# Editing a nanobody against Agarivorans ferritin

The target is ferritin from Agarivorans: MRFNQLNLLLEHFVSCREAMQAMYRRLELNADSERVRMLLNYLQHQERENAAHLQAFISQAKPELLDTWTDIRLEQDLLDKVAKLSKPADMTSDDVGSLALELSEQSLGLLRLAKDELTMLGARQFLANLIEHQEKRQQQMVHATHRLDDI

The starting nanobody, numbered sequentially along its chain: QVQLQESGGGSVQPGGSLTLSCAASGYTGDIKKIGWFRQAPGKENEGVAAIRWLGIRTTYADSVKGRFTISRDNAKDTVYLRMNSLKPEDTAIYYCASKRYGRRSRGGYDYWGQGTQVTVSS

The predicted pose of the binder on its target:
């Protein structure tokens, strides 16, 4: 995907968070365990708040910053991946935590790639601040859902 | 439902390099991670490396850290194990395996390939 304005890039990430919320709702409706459904409901609320924080960040930015010309190409279509994502009804809580961490890390990874491709210092600093805020929100989610990975 | 096929095994001198491939086919939608395992004659099967199917998190056994790299090519549904600085103790049959989401996989990997021989000898 190619983005020629900072605003278009940021709206794409809002859409990714909204797609994650919808995906967790689909998984909740299909899950066979009350504990797993409660965790998926928690994740829906977190992604709704993530989208709202991104939208607030955008609405508080100066219009000229949002109009910054960009030539950013993201090879991975996270939005499409999330929109098509399906998992079995017998997911465990660990499965849900693992999935949420993987998708959150992919979102942050894409933001970091976009920041590194920006040439305008103001736009880079804006994205750096956004990434820092998103990292803190990820830490809260990881604390609630984290399991030690093993082979 | 999912099928795994290893390739890339062979013989190499100590210090050499080899890359193994694990091609996944069939239904891959439920794969949580792919792991590489090895079994030397008279020894127990041991985990070598694993990668999450979504492609970010990797895990390595202490004995291979810094020498082996696991990666995935999303376009080909193929997982690679690049093995550098090979030692005679790396000689084994190497297997790839998949673990799926769900309670049926909570204790282990569900599907295994046939294995590929790696021999490190002078």
């Amino acid at each position: 995907m190619r983005f020629n304005q900072l605003n278009l890039l940021l709206e794409h990430f809002v859409s990714c968070r909204e797609a994650m919320q919808a995906m967790y709702r689909r998984l909740e409706l299909n899950a066979d365990s009350e504990r797993v459904r409660m965790l998926l409901n928690y994740l829906q609320h977190q992604e709704r708040e993530n989208a709202a924080h991104l939208q607030a960040f955008i609405s508080q930015a100066k219009p000229e910053l949002l109009d910054t010309w960009t030539d950013i190409r993201l090879e991975q279509d996270l939005l499409d991946k999330v929109a098509k994502l399906s998992k079995p009804a017998d997911m465990t809580s660990d499965d849900v935590g693992s999935l949420a961490l993987e998708l959150s890390e992919q979102s942050l990874g894409l933001l970091r790639l976009a920041k590194d491709e920006l040439t305008m210092l103001g736009a880079r600093q804006f994205l750096a601040n956004l990434i820092e805020h998103q990292e803190k929100r990820q830490q809260q989610m990881v604390h609630a859902t984290h399991r030690l990975d093993d082979i | 439902q999912v099928q795994l096929q290893e390739s890339g095994g062979g013989s190499v001198q100590p210090g050499g390099s080899l890359t193994l491939s694990c091609a996944a086919s069939g239904y891959t939608g439920d794969i949580k991670k792919i792991g590489w395992f090895r079994q030397a004659p008279g020894k127990e099967n041991e985990g070598v490396a694993a990668i999450r199917w979504l492609g970010i998190r990797t895990t390595y056994a202490d004995s291979v850290k810094g020498r082996f790299t696991i990666s995935r090519d999303n376009a080909k549904d193929t997982v690679y194990l690049r093995m550098n600085s090979l030692k005679p103790e790396d000689t084994a049959i190497y297997y790839c395996a998949s673990k799926r989401y769900g309670r049926r996989s909570r204790g282990g990997y569900d599907y295994w390939g046939q294995g590929t021989q790696v021999t490190v000898s002078s």

All structures and outcomes here are computed rather than measured, with changes in binding judged by how a prediction model scores each interface.

## 1. Can lysine stand in for arginine with R57K?

R57K is inferior by the score. In the binder's CDR2, Arg57 lies against the target's helical Leu101 and Glu102 and forms a salt bridge with Glu105. Lysine pairs with the target's Asp149 instead, and binder Ile56 slips off the helix. The charge is unchanged, so arginine's longer reach and flat tip probably matter.

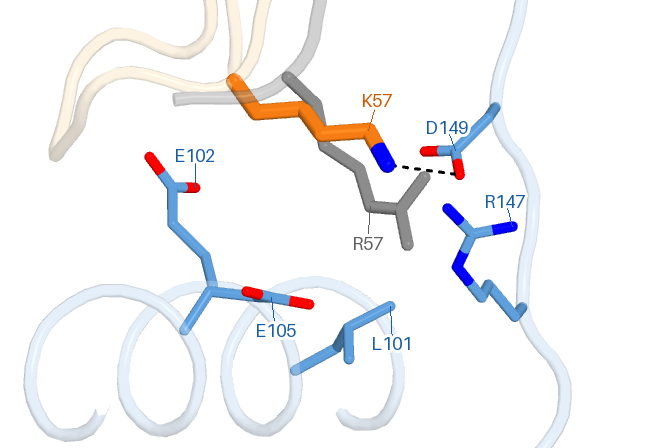
R57K near target Leu101, Glu102, Glu105 and Asp149, with the old side chain gray, the new one orange and target residues blue. Each close-up shows one of several predicted models, with close polar atoms joined by dashes; some don't hold up in repeat predictions, and the text doesn't count them.

## 2. What comes of D30F/L54I?

The pair is far inferior to the starting design. Binder Asp30, in CDR1, rested on the target's Pro88, while Leu54, in CDR2, met the target's Glu102, Leu103 and Gln106. The model cannot place the variant reliably, so there are no new contacts to inspect, and neither edit can be singled out.

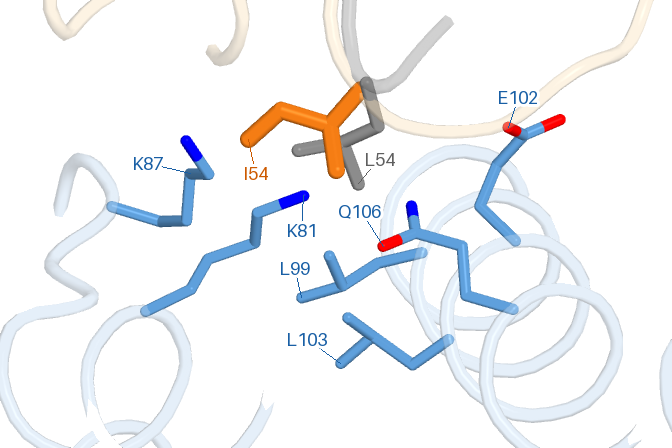
L54I overlaid on the earlier pose, near target Glu102, Leu103 and Gln106.

## 3. How does G29E/R52H fare?

This design is superior by the score and becomes the incumbent. Binder Glu29 keeps glycine's backbone hydrogen bond to the target's Lys87. In CDR2, His52 retains arginine's contacts with the target's Ser98 and Glu102 but gives up a salt bridge to Asp149. Binder Arg57 also loses its bridge to target Glu105. These contacts do not explain the gain.

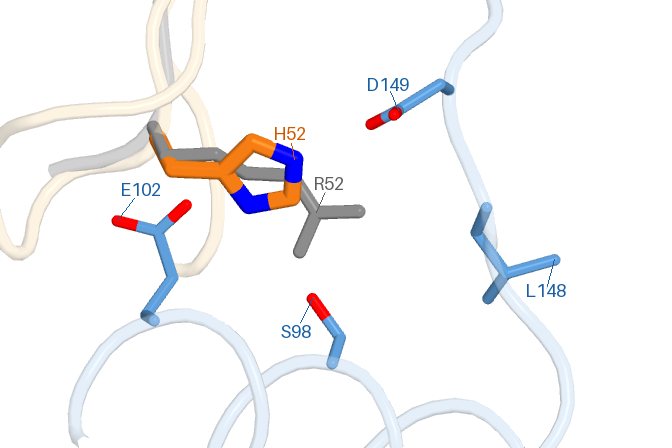
R52H beside target Ser98, Glu102 and Asp149.

## 4. What does E29D/D30N/R100G/R106L do?

The score rates it superior, and all four edits carry forward. Binder Asp29 and Asn30 preserve the CDR1 contacts with the target's Lys87 and Pro88. In CDR3, neither arginine had a steady partner. Gly100 has none either, but Leu106 now rests against the target's Thr92. That added nonpolar contact may help, though its share cannot be separated from the rest.

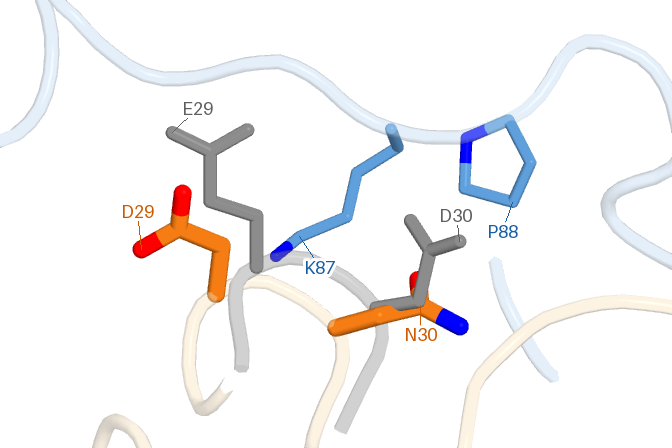
E29D and D30N beside target Lys87 and Pro88.

## 5. How does the interface take K32R/A50K/R57K/Y109H?

The result is far inferior to the incumbent. Binder Arg32 keeps lysine's salt bridges to the target's Asp94 and Asp95 and adds a hydrogen bond to Ser98. However, binder positions 50 and 109, along with framework Phe37, all lose the target's terminal Ile151. Binder Lys57 only grazes target Glu102, where arginine had bridged both Glu102 and Asp149. Polar side chains plausibly spoil the hydrophobic pocket for Ile151, although R57K was already costly alone.

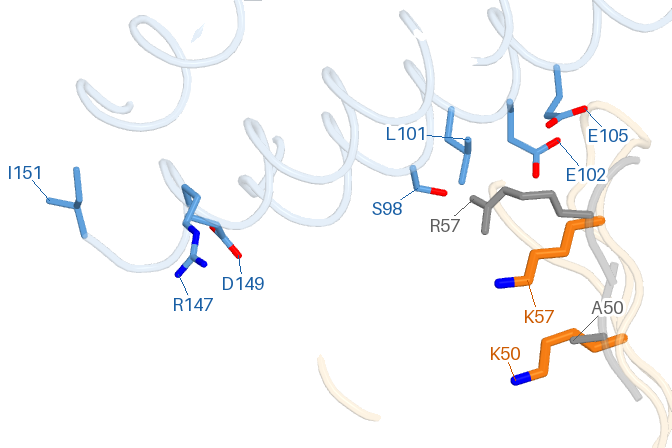
R57K and A50K near target Glu102, Asp149 and Ile151.

## 6. Where does A50S/G102K lead?

It leads to a far inferior score, with no dependable binding pose. Binder Ala50 touched the target's Ile151, and Gly102, in CDR3, hydrogen-bonded through its backbone to the target's Asp95. Serine adds polarity beside a hydrophobic partner, while lysine may crowd a close backbone approach. Either could be responsible.

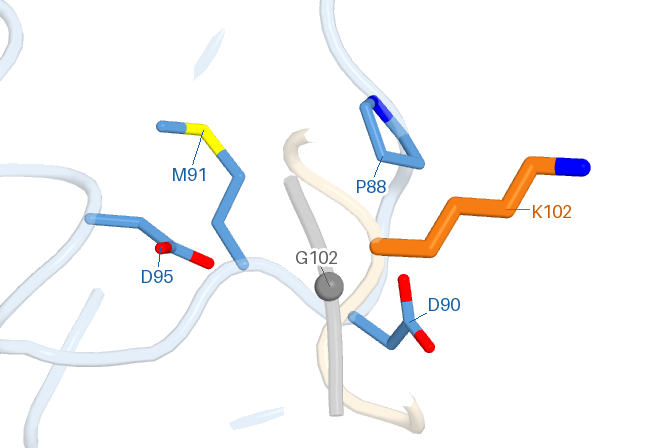
G102K overlaid on the earlier pose, near target Asp90, Met91 and Asp95.

## 7. What happens with L54N/R57N/R103Y/R104K?

By the score, this variant is far inferior, and its placement is uncertain. Binder Leu54 and Arg104 had only glancing contacts. Arg57, though, held two acidic target residues, and Arg103, in CDR3, bridged the target's Asp32 while its backbone bonded to Asp90. Removing both of those positive charges is a plausible cause.

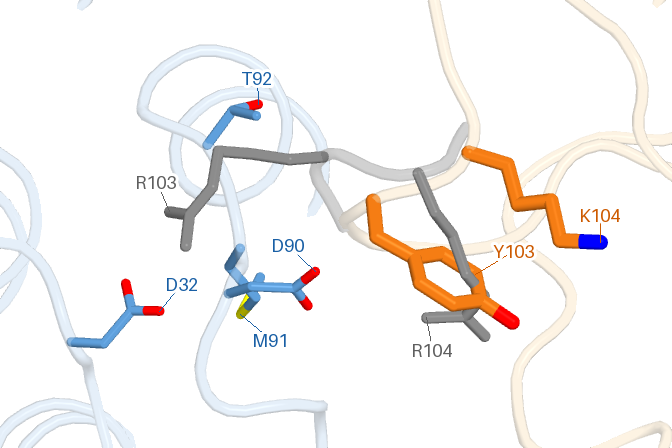
R103Y and R104K overlaid on the earlier pose, near target Asp32 and Asp90.

## 8. How does H52R/L54S/R57Y/Y101L compare?

It ranks far inferior to the incumbent, and the model settles on no trustworthy complex. Binder position 52 regains its original arginine and position 54 turns polar, while Arg57's charge disappears. In CDR3, leucine replaces the Tyr101 ring that spanned the target's Lys87, Pro88, Met91 and Asp95. The last two edits alter broad contacts and seem the likelier culprits.

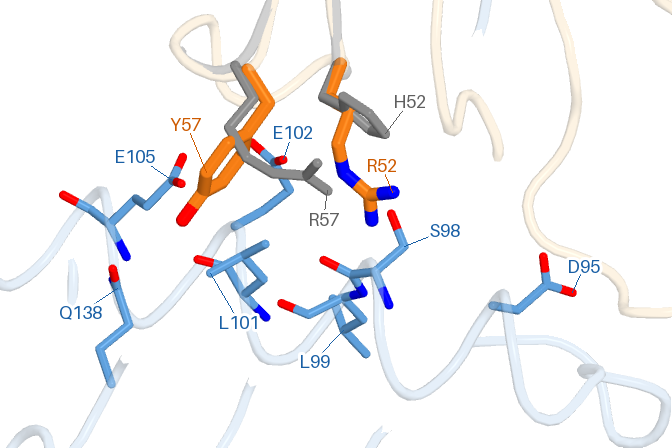
R57Y and H52R overlaid on the earlier pose, near target Ser98, Leu101 and Glu102.

## 9. What does proline do in I56P?

I56P is superior by the score and becomes the incumbent. Binder Ile56 only brushed the target's Glu102 and Glu105, whereas proline sits against Glu105. Binder Lys33 gains a salt bridge to target Asp149, binder Leu54 gains a backbone hydrogen bond to target Lys81, and binder Arg57 no longer crowds the like-charged target Arg147. Proline restricts the backbone, so it may hold CDR2 in a shape that suits this helix.

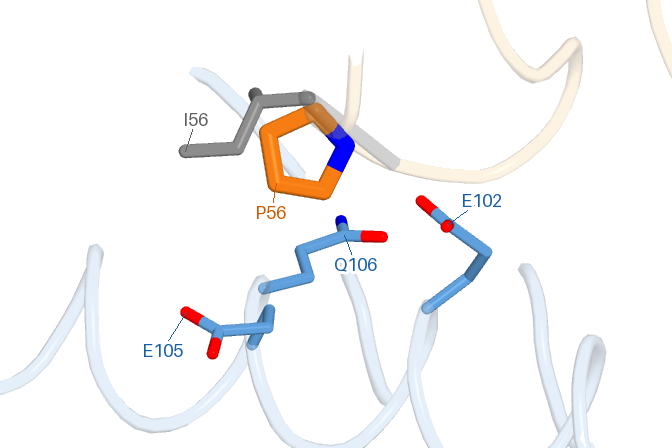
I56P beside target Glu102, Glu105 and Gln106.

## 10. What does L54I do on its own?

The score is essentially unchanged, and Leu54 stays. Isoleucine keeps the backbone bond to the target's Lys81 and adds contact with its Leu99 and Leu103. Perhaps offsetting this, binder Arg57 loses a hydrogen bond to target Ser98 and approaches target Arg147 again. This tolerance casts suspicion on D30F in round 2, although the surrounding sequence has since changed.

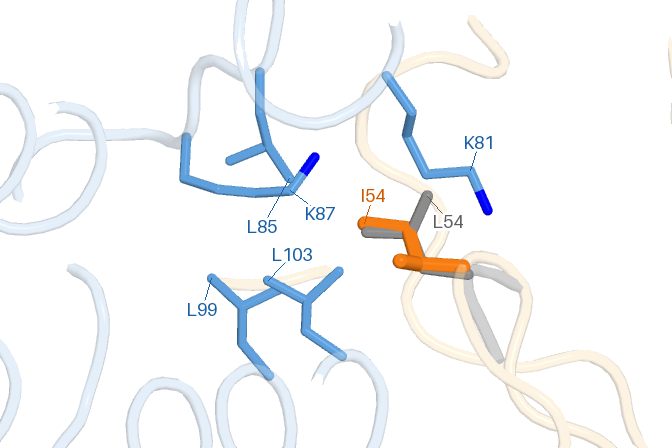
L54I among target Lys81, Leu99 and Leu103.

## 11. What follows from K32N/Y101M/R103S/Y109F?

A far inferior score follows, without a credible pose. The binder gives up the charges that paired Lys32 with target Asp95 and Arg103 with target Asp32. It also trades the Tyr101 ring for a flexible chain and removes the hydroxyl from Tyr109, beside target Ile151. The lost charges and ring are reasonable suspects, but none is tested alone.

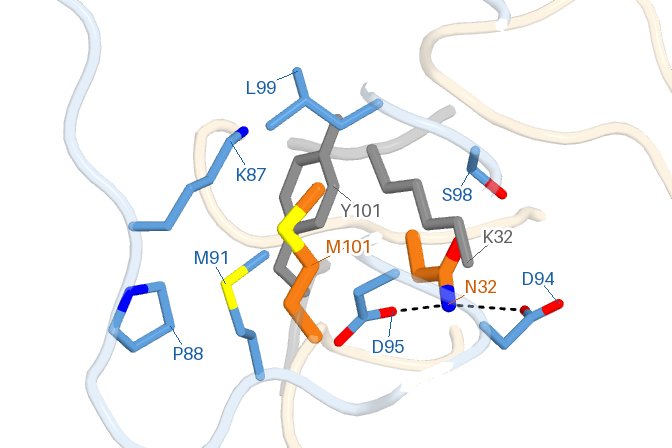
Y101M and K32N near target Pro88, Met91, Asp94 and Asp95.

## 12. What is the effect of G55R/Y101T?

This pair is far inferior by the score, and the model cannot say with confidence where it sits. Binder Gly55, in CDR2, only skimmed the target's Glu102, so arginine offers a complementary charge but adds considerable bulk. Threonine is probably too small to cover the target's Pro88 and Met91 as binder Tyr101 did. Both edits could contribute.

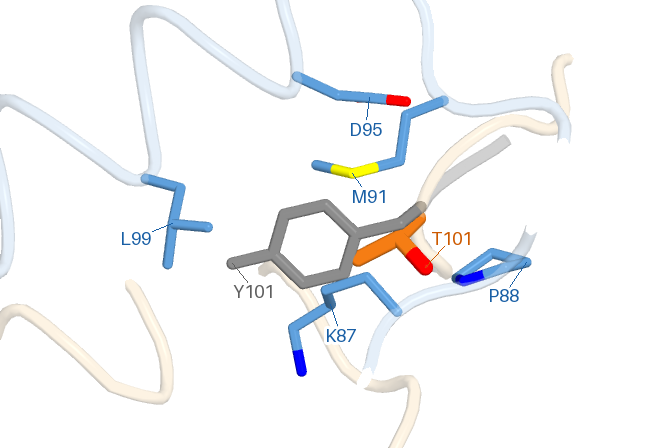
Y101T overlaid on the earlier pose, near target Lys87, Pro88, Met91 and Asp95.

## 13. How does G55Y/R57K/R103K/L106Q turn out?

Against the incumbent, it is far inferior. Binder Tyr55 lies across the target's Glu102, Glu105 and Gln106, while binder Pro56 loses Glu105. Binder Lys57 keeps the bridge to target Asp149 but abandons the helix. In CDR3, Lys103 retains the backbone bonds to target Asp90 without bridging target Asp32, and Gln106 still touches target Thr92. Both lysines make fewer contacts than the arginines did, which may explain part of the drop.

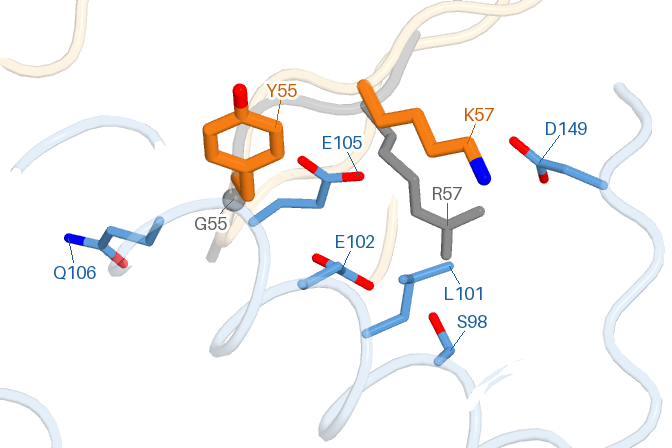
R57K and G55Y near target Glu102, Glu105, Gln106 and Asp149.

## 14. What changes with T59S/Y101F?

The score stays about level, so neither edit is kept. Binder Phe101 touches the same target residues as tyrosine, suggesting that the ring matters more than the hydroxyl. In CDR2, Ser59 keeps the target's Asp150 but loses Ile151, consistent with dropping threonine's methyl group. Binder His52 gains hydrogen bonds to target Ser98 and Glu102, which may compensate.

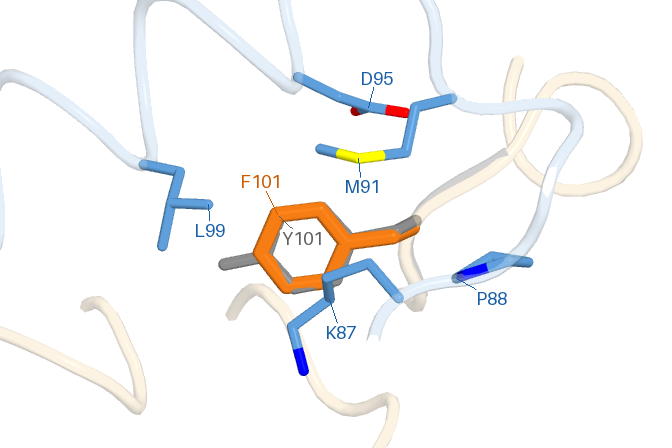
Y101F against target Lys87, Pro88, Met91 and Asp95.

## 15. What does G55N do by itself?

G55N is far inferior by the score. Asparagine reaches the target's Glu102, Glu105 and Gln106, and binder His52 and Leu54 also pick up helix contacts. Yet the bonds gained in round 9 vanish, as does binder Pro56's contact with target Glu105. Arginine and tyrosine here also appeared in far inferior designs, so CDR2 may need glycine's small size or unusual backbone freedom.

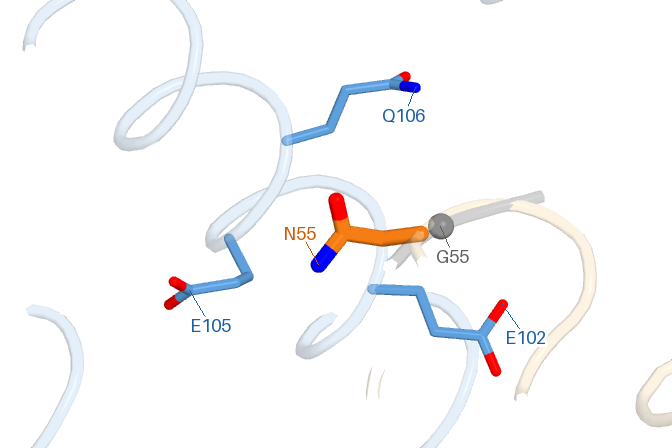
G55N beside target Glu102, Glu105 and Gln106.

## What does this target want from a binder?

The best design comes from round 9 and carries G29D/D30N/R52H/I56P/R100G/R106L. It is far superior to the start by the score, with a confidently predicted interface.

Its sequence is: QVQLQESGGGSVQPGGSLTLSCAASGYTDNIKKIGWFRQAPGKENEGVAAIHWLGPRTTYADSVKGRFTISRDNAKDTVYLRMNSLKPEDTAIYYCASKGYGRRSLGGYDYWGQGTQVTVSS

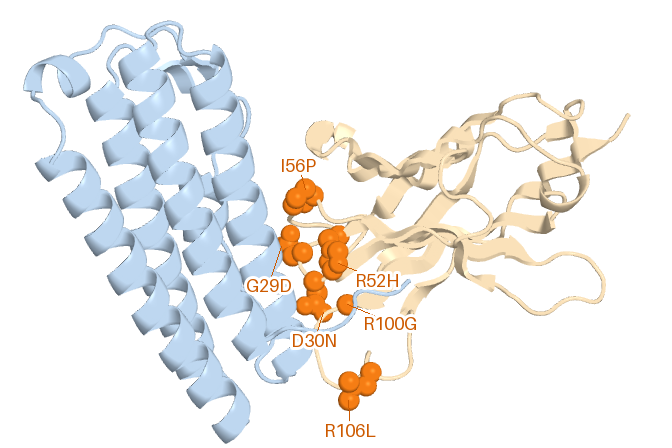
The final complex, with the target pale blue, the binder pale orange and side chains that differ from the start as orange spheres.

The predictions favor well-placed positive charges on this acidic surface. Binder Lys32 pairs with target Asp95, Lys33 with target Asp149 and Asp150, Arg57 with target Glu102 and Asp149, and Arg103 with target Asp32. Arginine is preferred to lysine at position 57, and possibly at 103. The unpaired arginines at binder positions 100 and 106 appear dispensable, and histidine serves at 52.

They also favor an aromatic ring at binder position 101, tyrosine or phenylalanine, over the target's Pro88 and Met91. The target's Ile151 sits in a largely nonpolar pocket made by binder Phe37, Ala50, Thr59 and Tyr109. Along the target helix, the preferred CDR2 has leucine or isoleucine at 54, then Gly55 and Pro56.

The clearest edits to avoid, by these predictions, are replacing binder Gly55 or Arg57. Making the Ile151 pocket more polar, removing the ring at binder position 101, enlarging binder Gly102 and neutralizing the paired charges also look unfavorable, though that evidence comes only from combined edits.